The target was the head-tail adaptor protein: MKAGLLREILEFREEVKSQDRNGFVSNRYETVLTCKASRRKMSAVADKSGVNAMEQFIGSIIVFQVRNYPAIKENQRVVYRGVEYAIKMIDPQRDNTLVITLEKLNT

The starting antibody Fv, with its heavy chain (HC) and light chain (LC) each numbered sequentially, was: VH: QVQLQESGPGLVKPSQTLSLTCSFSGFLSPVSALAIGWIRQPSGKGLEWLAYIESDDDKLYNPSLKSRLTISKDTSKNQVSLKITSVTAADTAVYFCARIIQLASDYWGQGTLVTVSS VL: DIQMTQSTSSLSASVGDRVTITCRASQRIDGYLAWYQQKPGKAVKLLIYYAKTLQSGVPSRFSGSGSGTDYTLTISSLQQEDFATYFCQQLHNDTFTFGQGTKLEIK

Computed backbone of the complex, before any changes:
Amino acid sequence: MKAGLLREILEFREEVKSQDRNGFVSNRYETVLTCKASRRKMSAVADKSGVNAMEQFIGSIIVFQVRNYPAIKENQRVVYRGVEYAIKMIDPQRDNTLVITLEKLNT
Amino acid sequence: QVQLQESGPGLVKPSQTLSLTCSFSGFLSPVSALAIGWIRQPSGKGLEWLAYIESDDDKLYNPSLKSRLTISKDTSKNQVSLKITSVTAADTAVYFCARIIQLASDYWGQGTLVTVSS
Amino acid sequence: DIQMTQSTSSLSASVGDRVTITCRASQRIDGYLAWYQQKPGKAVKLLIYYAKTLQSGVPSRFSGSGSGTDYTLTISSLQQEDFATYFCQQLHNDTFTFGQGTKLEIK
């Protein structure tokens, strides 16, 4: 029996706009894709002139590799282990996968 | 409004195959982008997880029941199905389908009762 | 196979009470735990996942805590609609086992 089975699962969420009788638009996010992902290690930046700024920036950034699902769009949010992220980059690969760069959303 | 609906036979004779279907409405995405699971509850008892199918069609089954279970998607009908072979009275339960988010089941159907009786 | 034990099968409380429901795993599940609410004849409702993350639309009076093998669901001020049966579920391995449930009844 395996202990510690951990899954790298991403939930891609898309904003759904609704408009009340007064024309006010409200936002909610709905899950549009649930998929497996592979955590990628970010390459270390060799330029030492920005090490402290890059370390702070890198600390809020995660990189994943996923299959090339048509549902994935840059304007979506991603939930990983209960934490929300913005998509910062989608980088298509030769093997028909995507490398996606995520930045943690503040609150 | 997001809705999952279970459909099943109601009554099944022992040794037969139980077939269940989950239909989806109000979701932004087709079933091919969702993760879907099946859970059951025998009368007056707790919940038992059965099977889970991911967006990439990977499948997980409850190990104690794996030899009898088959989960599948029909993307043309926007449905998920569960089959349980060689049923006995122990398979009498309310059967639920649910959407899976972060491995948890966040939207459940109302359930469909299946009784296994001769 | 990870067994989930809810040591209390039934709990009586009054509206306004602070209620705590416990769940213990037979081995470490490291926060991979969900809490659900079930009322007779109603669809099951997810309250909390990843031990502490409140599901969208769930009132803030619900909270989750714990780590390792010991987890709790807390209702800070019990409301009439909170009388139900509560289940925990481990999400750590592929058995996804539920606890046997704790029924919360009116005192």

All structures and binding outcomes described here were predicted by computation, and none was measured.

The first mutant carried HC Leu34Val, in CDR-H1, where the leucine had no consistent contact with the target. It was predicted to bind more tightly and became the parent. The valine only grazed target Thr31 and Thr34, and some contacts elsewhere disappeared, including a hydrogen bond from HC Ser29 to the backbone of target Val32. The contacts did not explain the gain.

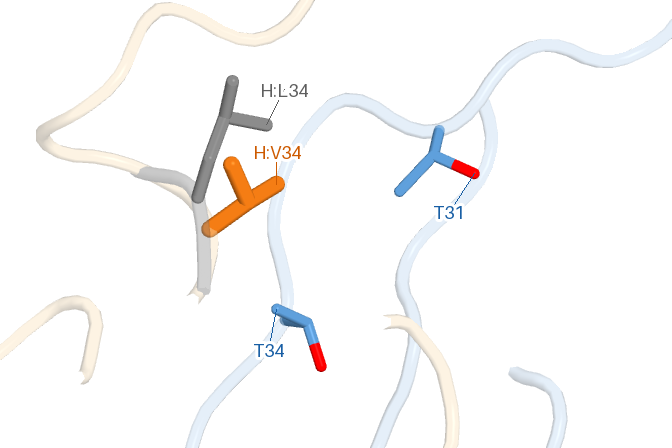
HC Leu34Val beside target Thr31 and Thr34, with the old side chain in gray, the new one in orange and target residues in blue. Each close-up shows one of several predicted models, with close polar atoms joined by dashes; some don't hold up in repeat predictions, and the text doesn't count them.

HC Asp58Ile in CDR-H2 was paired with HC Ile101Lys in CDR-H3. The aspartate had formed a salt bridge with target Lys36, and the isoleucine had rested against target Glu11, Thr31 and Thr34. This mutant ranked far lower than the parent. It could not be placed reliably on the target. Losing the charge pair or putting a lysine into a packed site could each have been responsible.

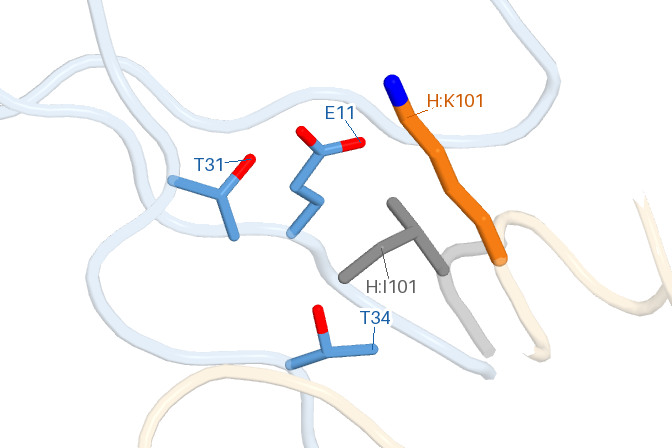
HC Ile101Lys with target Glu11, Thr31 and Thr34.

HC Ala35Leu enlarged a CDR-H1 residue that had just brushed target Thr34. The mutation was predicted to be strongly deleterious and was dropped. No trustworthy binding mode emerged, perhaps because the leucine lacked room and disturbed the loop.

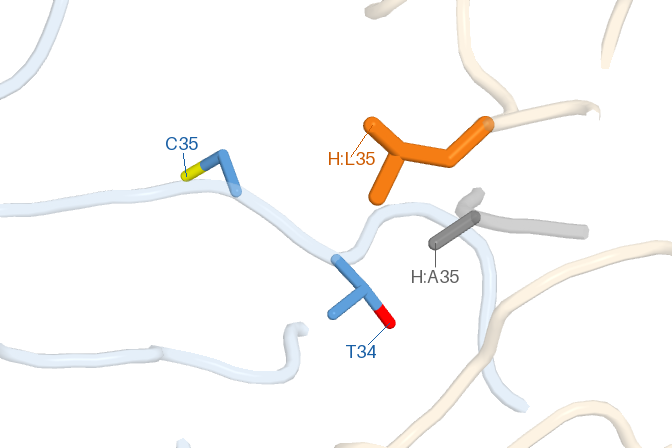
HC Ala35Leu near target Thr34 and Cys35.

LC Asp94Trp and LC Phe96Tyr changed CDR-L3 residues that had made no persistent contact with the target. Together they were predicted to be neutral, and the parent stayed. The tryptophan lay against target Leu5, Arg7 and Ile9, while the tyrosine found no stable partner. Covering more surface here was apparently not enough to help.

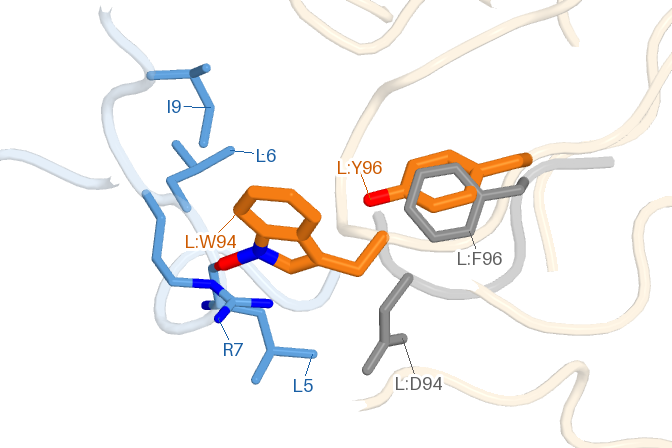
LC Asp94Trp and LC Phe96Tyr with target Leu5, Leu6, Arg7 and Ile9.

In CDR-L2, LC Thr53Ser removed a methyl group from a residue that had sat against target Gly82. Predicted affinity was essentially unchanged, so the threonine was kept. The serine hydrogen-bonded to the backbone of that glycine, suggesting that either small hydroxyl side chain suited this target loop.

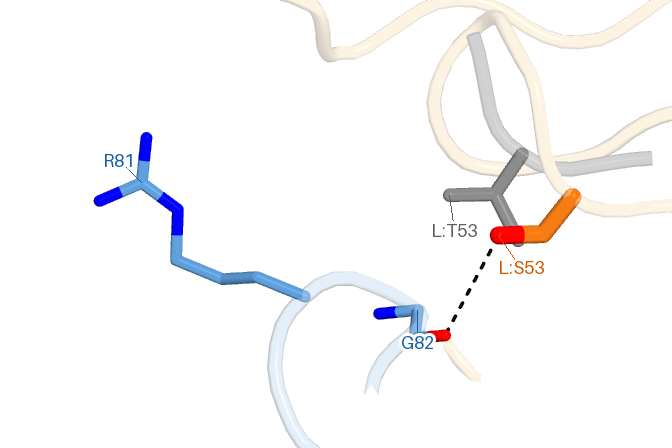
LC Thr53Ser next to target Arg81 and Gly82.

HC Asp58Tyr put an aromatic ring in place of the carboxylate that had paired with target Lys36. It was expected to reduce affinity sharply and was not retained. The complex could not be modelled with confidence. Both mutants lacking this aspartate had now fared badly, which pointed to a need for its charge, its small size or both.

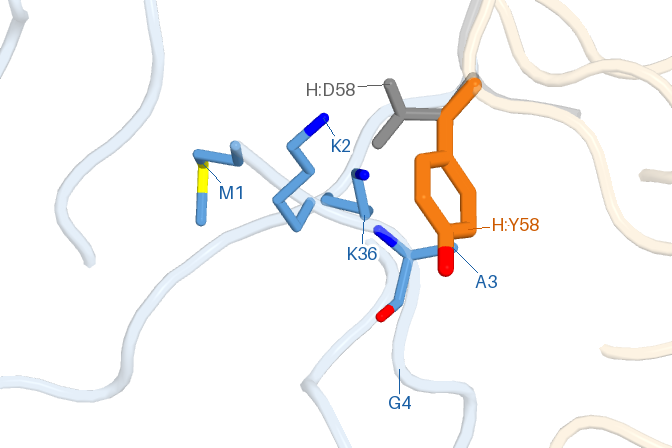
HC Asp58Tyr, laid onto the parent's pose, with target Lys36 and Met1 through Gly4.

HC Ser29Ala took the hydroxyl off a CDR-H1 residue that had leaned on target Val32. This mutant ranked higher and became the parent. The alanine kept that contact, and HC Gln102 regained a hydrogen bond to the backbone of target Arg81, although the same bond had appeared in the neutral LC Thr53Ser mutant. Since the serine had already lost its own hydrogen bond to the target, a plain methyl group was probably a better neighbour for the valine.

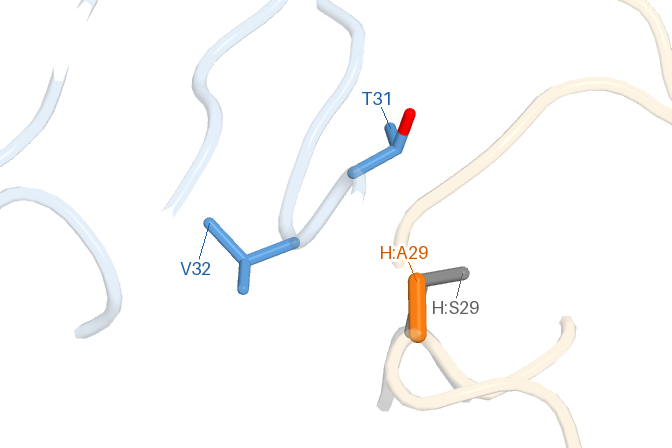
HC Ser29Ala beside target Thr31 and Val32.

HC Val34Leu restored the starting leucine where the valine had lightly touched target Thr31 and Thr34. The mutant ranked about level with the parent, and the valine remained. The leucine skimmed the same threonines, while LC Tyr32 and LC His92 gained packing against target Leu6. The earlier advantage of valine thus seemed to depend on the surrounding sequence.

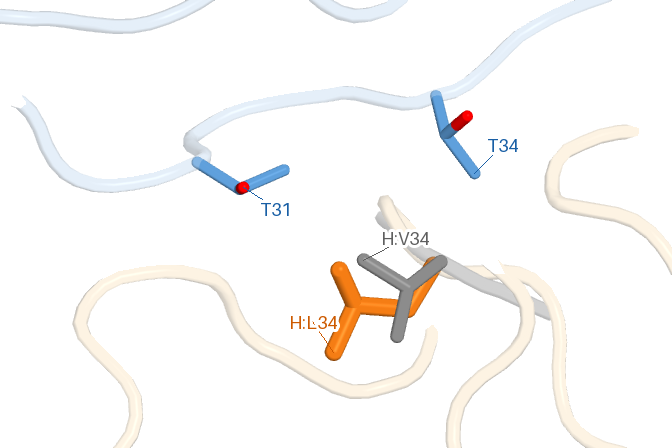
HC Val34Leu with target Thr31 and Thr34.

HC Leu103Val shortened a CDR-H3 side chain that had packed against target Ile9. It was predicted to bind about as tightly as the parent and was not adopted. The valine no longer held on to the target, and the HC Gln102 bond to target Arg81 vanished, while LC Tyr32 gained a hydrogen bond to the backbone of target Arg7. Either the leucine contributed little or these changes offset one another.

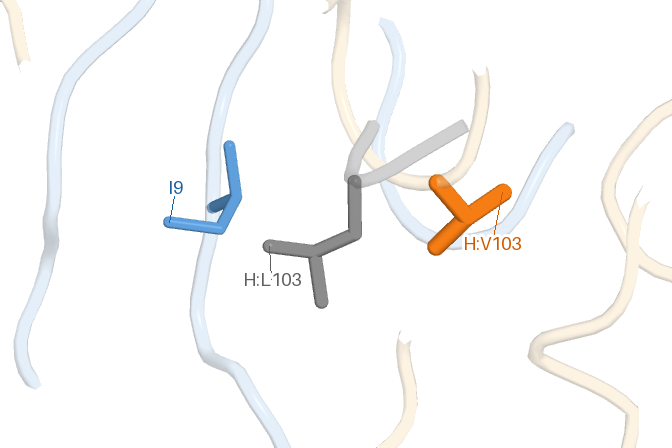
HC Leu103Val and target Ile9.

The next mutant combined HC Gln102Val with LC Asp94Gly. The glutamine had lain against target Glu11 and Val79 and bonded to the backbone of target Arg81; in this parent, the aspartate had formed a salt bridge with target Arg7. The pair was predicted to destabilize the complex and was set aside. The valine kept only the Glu11 contact, and the glycine had no lasting contact at all. Replacing the aspartate had been tolerated earlier, which cast suspicion on the loss of the glutamine's reach, but that earlier parent had lacked the salt bridge, so the blame remained uncertain.

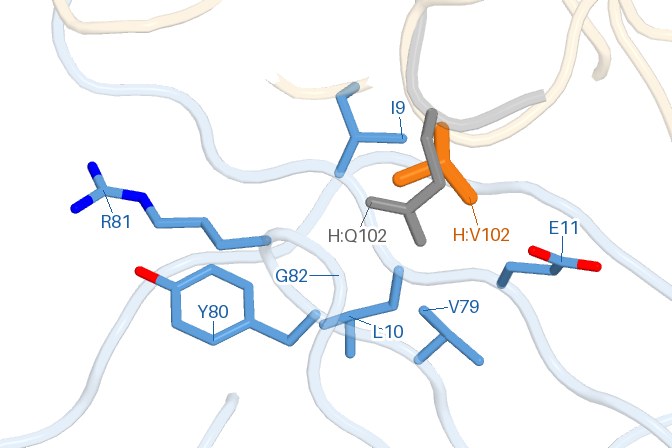
HC Gln102Val among target Ile9 through Glu11 and Val79 through Gly82.

HC Glu54Asp and HC Ser55Val altered neighbours in CDR-H2. The glutamate had made a salt bridge with target Lys36, and the serine a hydrogen bond to the backbone of target Thr34. This mutant was expected to enhance affinity greatly, and both mutations were carried forward. The aspartate preserved the salt bridge, while the valine gave up the hydrogen bond and settled against target Cys35 and Tyr69. Nearby, HC Asp56 gained packing and a hydrogen bond with target Tyr69, and HC Leu60 met target Leu5. A shorter acid beside a nonpolar residue may have seated the loop more snugly, though neither mutation could be credited alone.

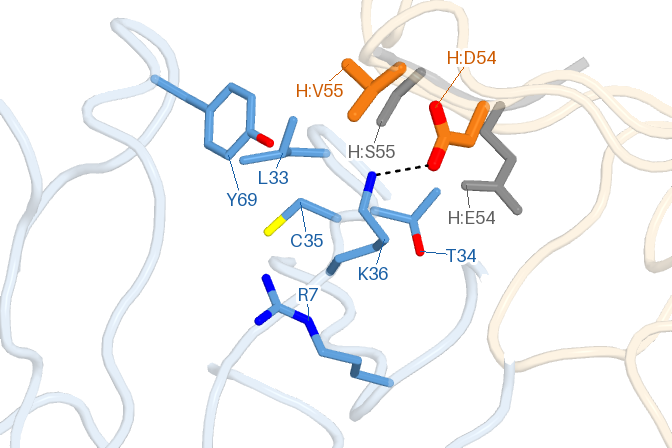
HC Glu54Asp and HC Ser55Val with target Arg7, Leu33 through Lys36, and Tyr69.

HC Ala33Ile in CDR-H1 came with HC Gln102Asn. The alanine had touched target Leu33 and shared a main-chain hydrogen bond with target Thr34, while the glutamine had rested on target Glu11 and Val79. The mutant was predicted to bind more weakly, so the parent stood. The isoleucine kept the main-chain bond but packed against target Val32 instead, and HC Leu28 and HC Ala29 lost their contacts there. The asparagine hydrogen-bonded to target Glu11 but fell short of target Val79. Crowding in CDR-H1 and shorter reach in CDR-H3 were both plausible causes.

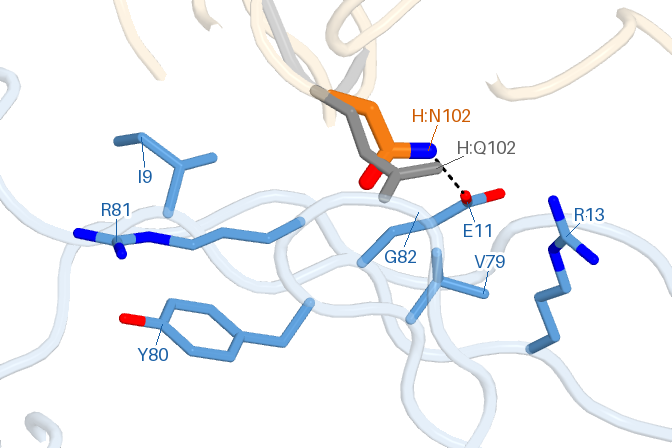
HC Gln102Asn with target Ile9, Glu11, Arg13 and Val79 through Gly82.

HC Leu28Ser in CDR-H1 was tried with HC Asp56Glu in CDR-H2. The leucine had covered target Val32. The aspartate had formed salt bridges with target Lys36 and Arg67, packed against Arg67 and Tyr69, and hydrogen-bonded to that tyrosine. A large loss of affinity was predicted, and neither mutation was kept. The serine bonded to target Glu30 in place of the hydrophobic contact, and the glutamate held the Tyr69 bond but made neither salt bridge. The longer acid probably misplaced its charge, although losing the leucine may also have mattered.

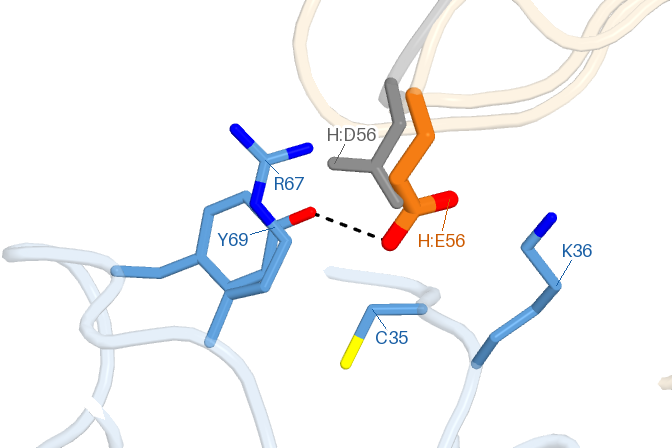
HC Asp56Glu with target Cys35, Lys36, Arg67 and Tyr69.

HC Asp54Gln exchanged another partner of target Lys36 for a longer, neutral amide. It ranked far below the parent and was discarded. The glutamine scarcely reached the lysine, HC Asp56 lost its own salt bridge to it, and HC Val55 came away from target Cys35. Since both glutamate and aspartate had paired with the lysine from this position, negative charge here probably helped anchor the whole loop.

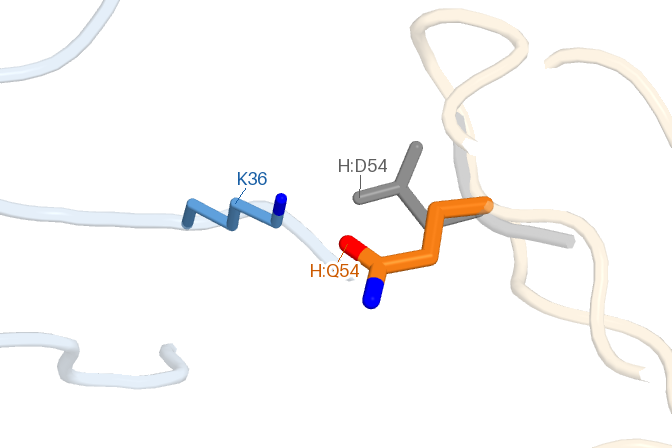
HC Asp54Gln beside target Lys36.

HC Asp56Asn removed the charge, with little change in shape, from the residue that had bridged target Lys36 and Arg67 and bonded to target Tyr69. It was predicted to destabilize the complex severely, leaving the parent in place. The asparagine hydrogen-bonded to Arg67 and Tyr69 and still lay against the arginine, but the salt bridges were gone. Hydrogen bonds apparently could not substitute for charge at this basic patch.

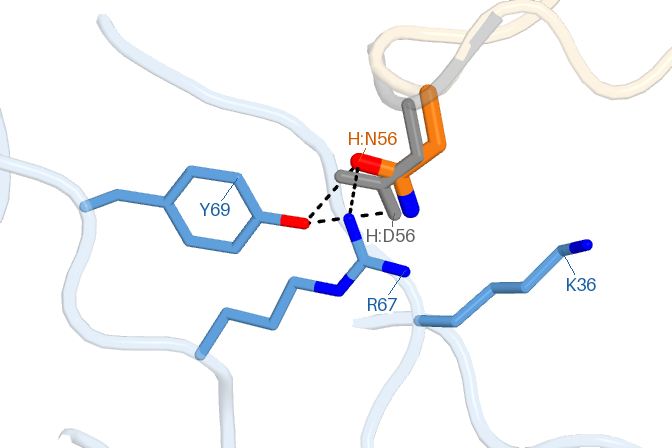
HC Asp56Asn with target Lys36, Arg67 and Tyr69.

The best design overall carried HC Ser29Ala, Leu34Val, Glu54Asp and Ser55Val, with the LC unchanged. It was predicted to bind far more tightly than the start, and its interface was modelled with moderate confidence.

Its sequence was: VH: QVQLQESGPGLVKPSQTLSLTCSFSGFLAPVSAVAIGWIRQPSGKGLEWLAYIDVDDDKLYNPSLKSRLTISKDTSKNQVSLKITSVTAADTAVYFCARIIQLASDYWGQGTLVTVSS VL: DIQMTQSTSSLSASVGDRVTITCRASQRIDGYLAWYQQKPGKAVKLLIYYAKTLQSGVPSRFSGSGSGTDYTLTISSLQQEDFATYFCQQLHNDTFTFGQGTKLEIK

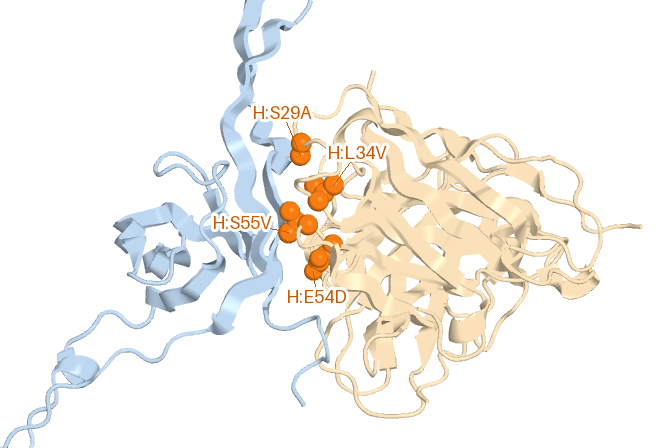
The whole final complex, with the target in pale blue, the binder in pale orange and side chains that differ from the start as orange spheres.

Above all, the predictions favored an acidic CDR-H2, with aspartates at HC 54, 56 and 58 around target Lys36, and HC Asp56 also engaging target Arg67 and Tyr69. Alongside HC Asp54, they favored valine at HC 55 against target Cys35 and Tyr69. In CDR-H1, the preferred pattern was nonpolar and mostly compact: HC Leu28 and Ala29 on target Val32, alanines at HC 33 and 35, and valine or, once HC Ala29 was present, leucine at HC 34. In CDR-H3, the best design kept HC Ile101 and a glutamine at HC 102 long enough to reach target Val79, although these positions, like HC 28 and 33, were changed only in double mutants. LC Asp30, Tyr32 and Tyr50 surrounded target Arg81 but went untested, while HC 103 and LC 53 tolerated conservative changes. The predictions argued against neutralizing any of those CDR-H2 acids or adding bulk at HC 35 and, less certainly, against enlarging HC 33, lengthening HC 56 or shortening HC 102.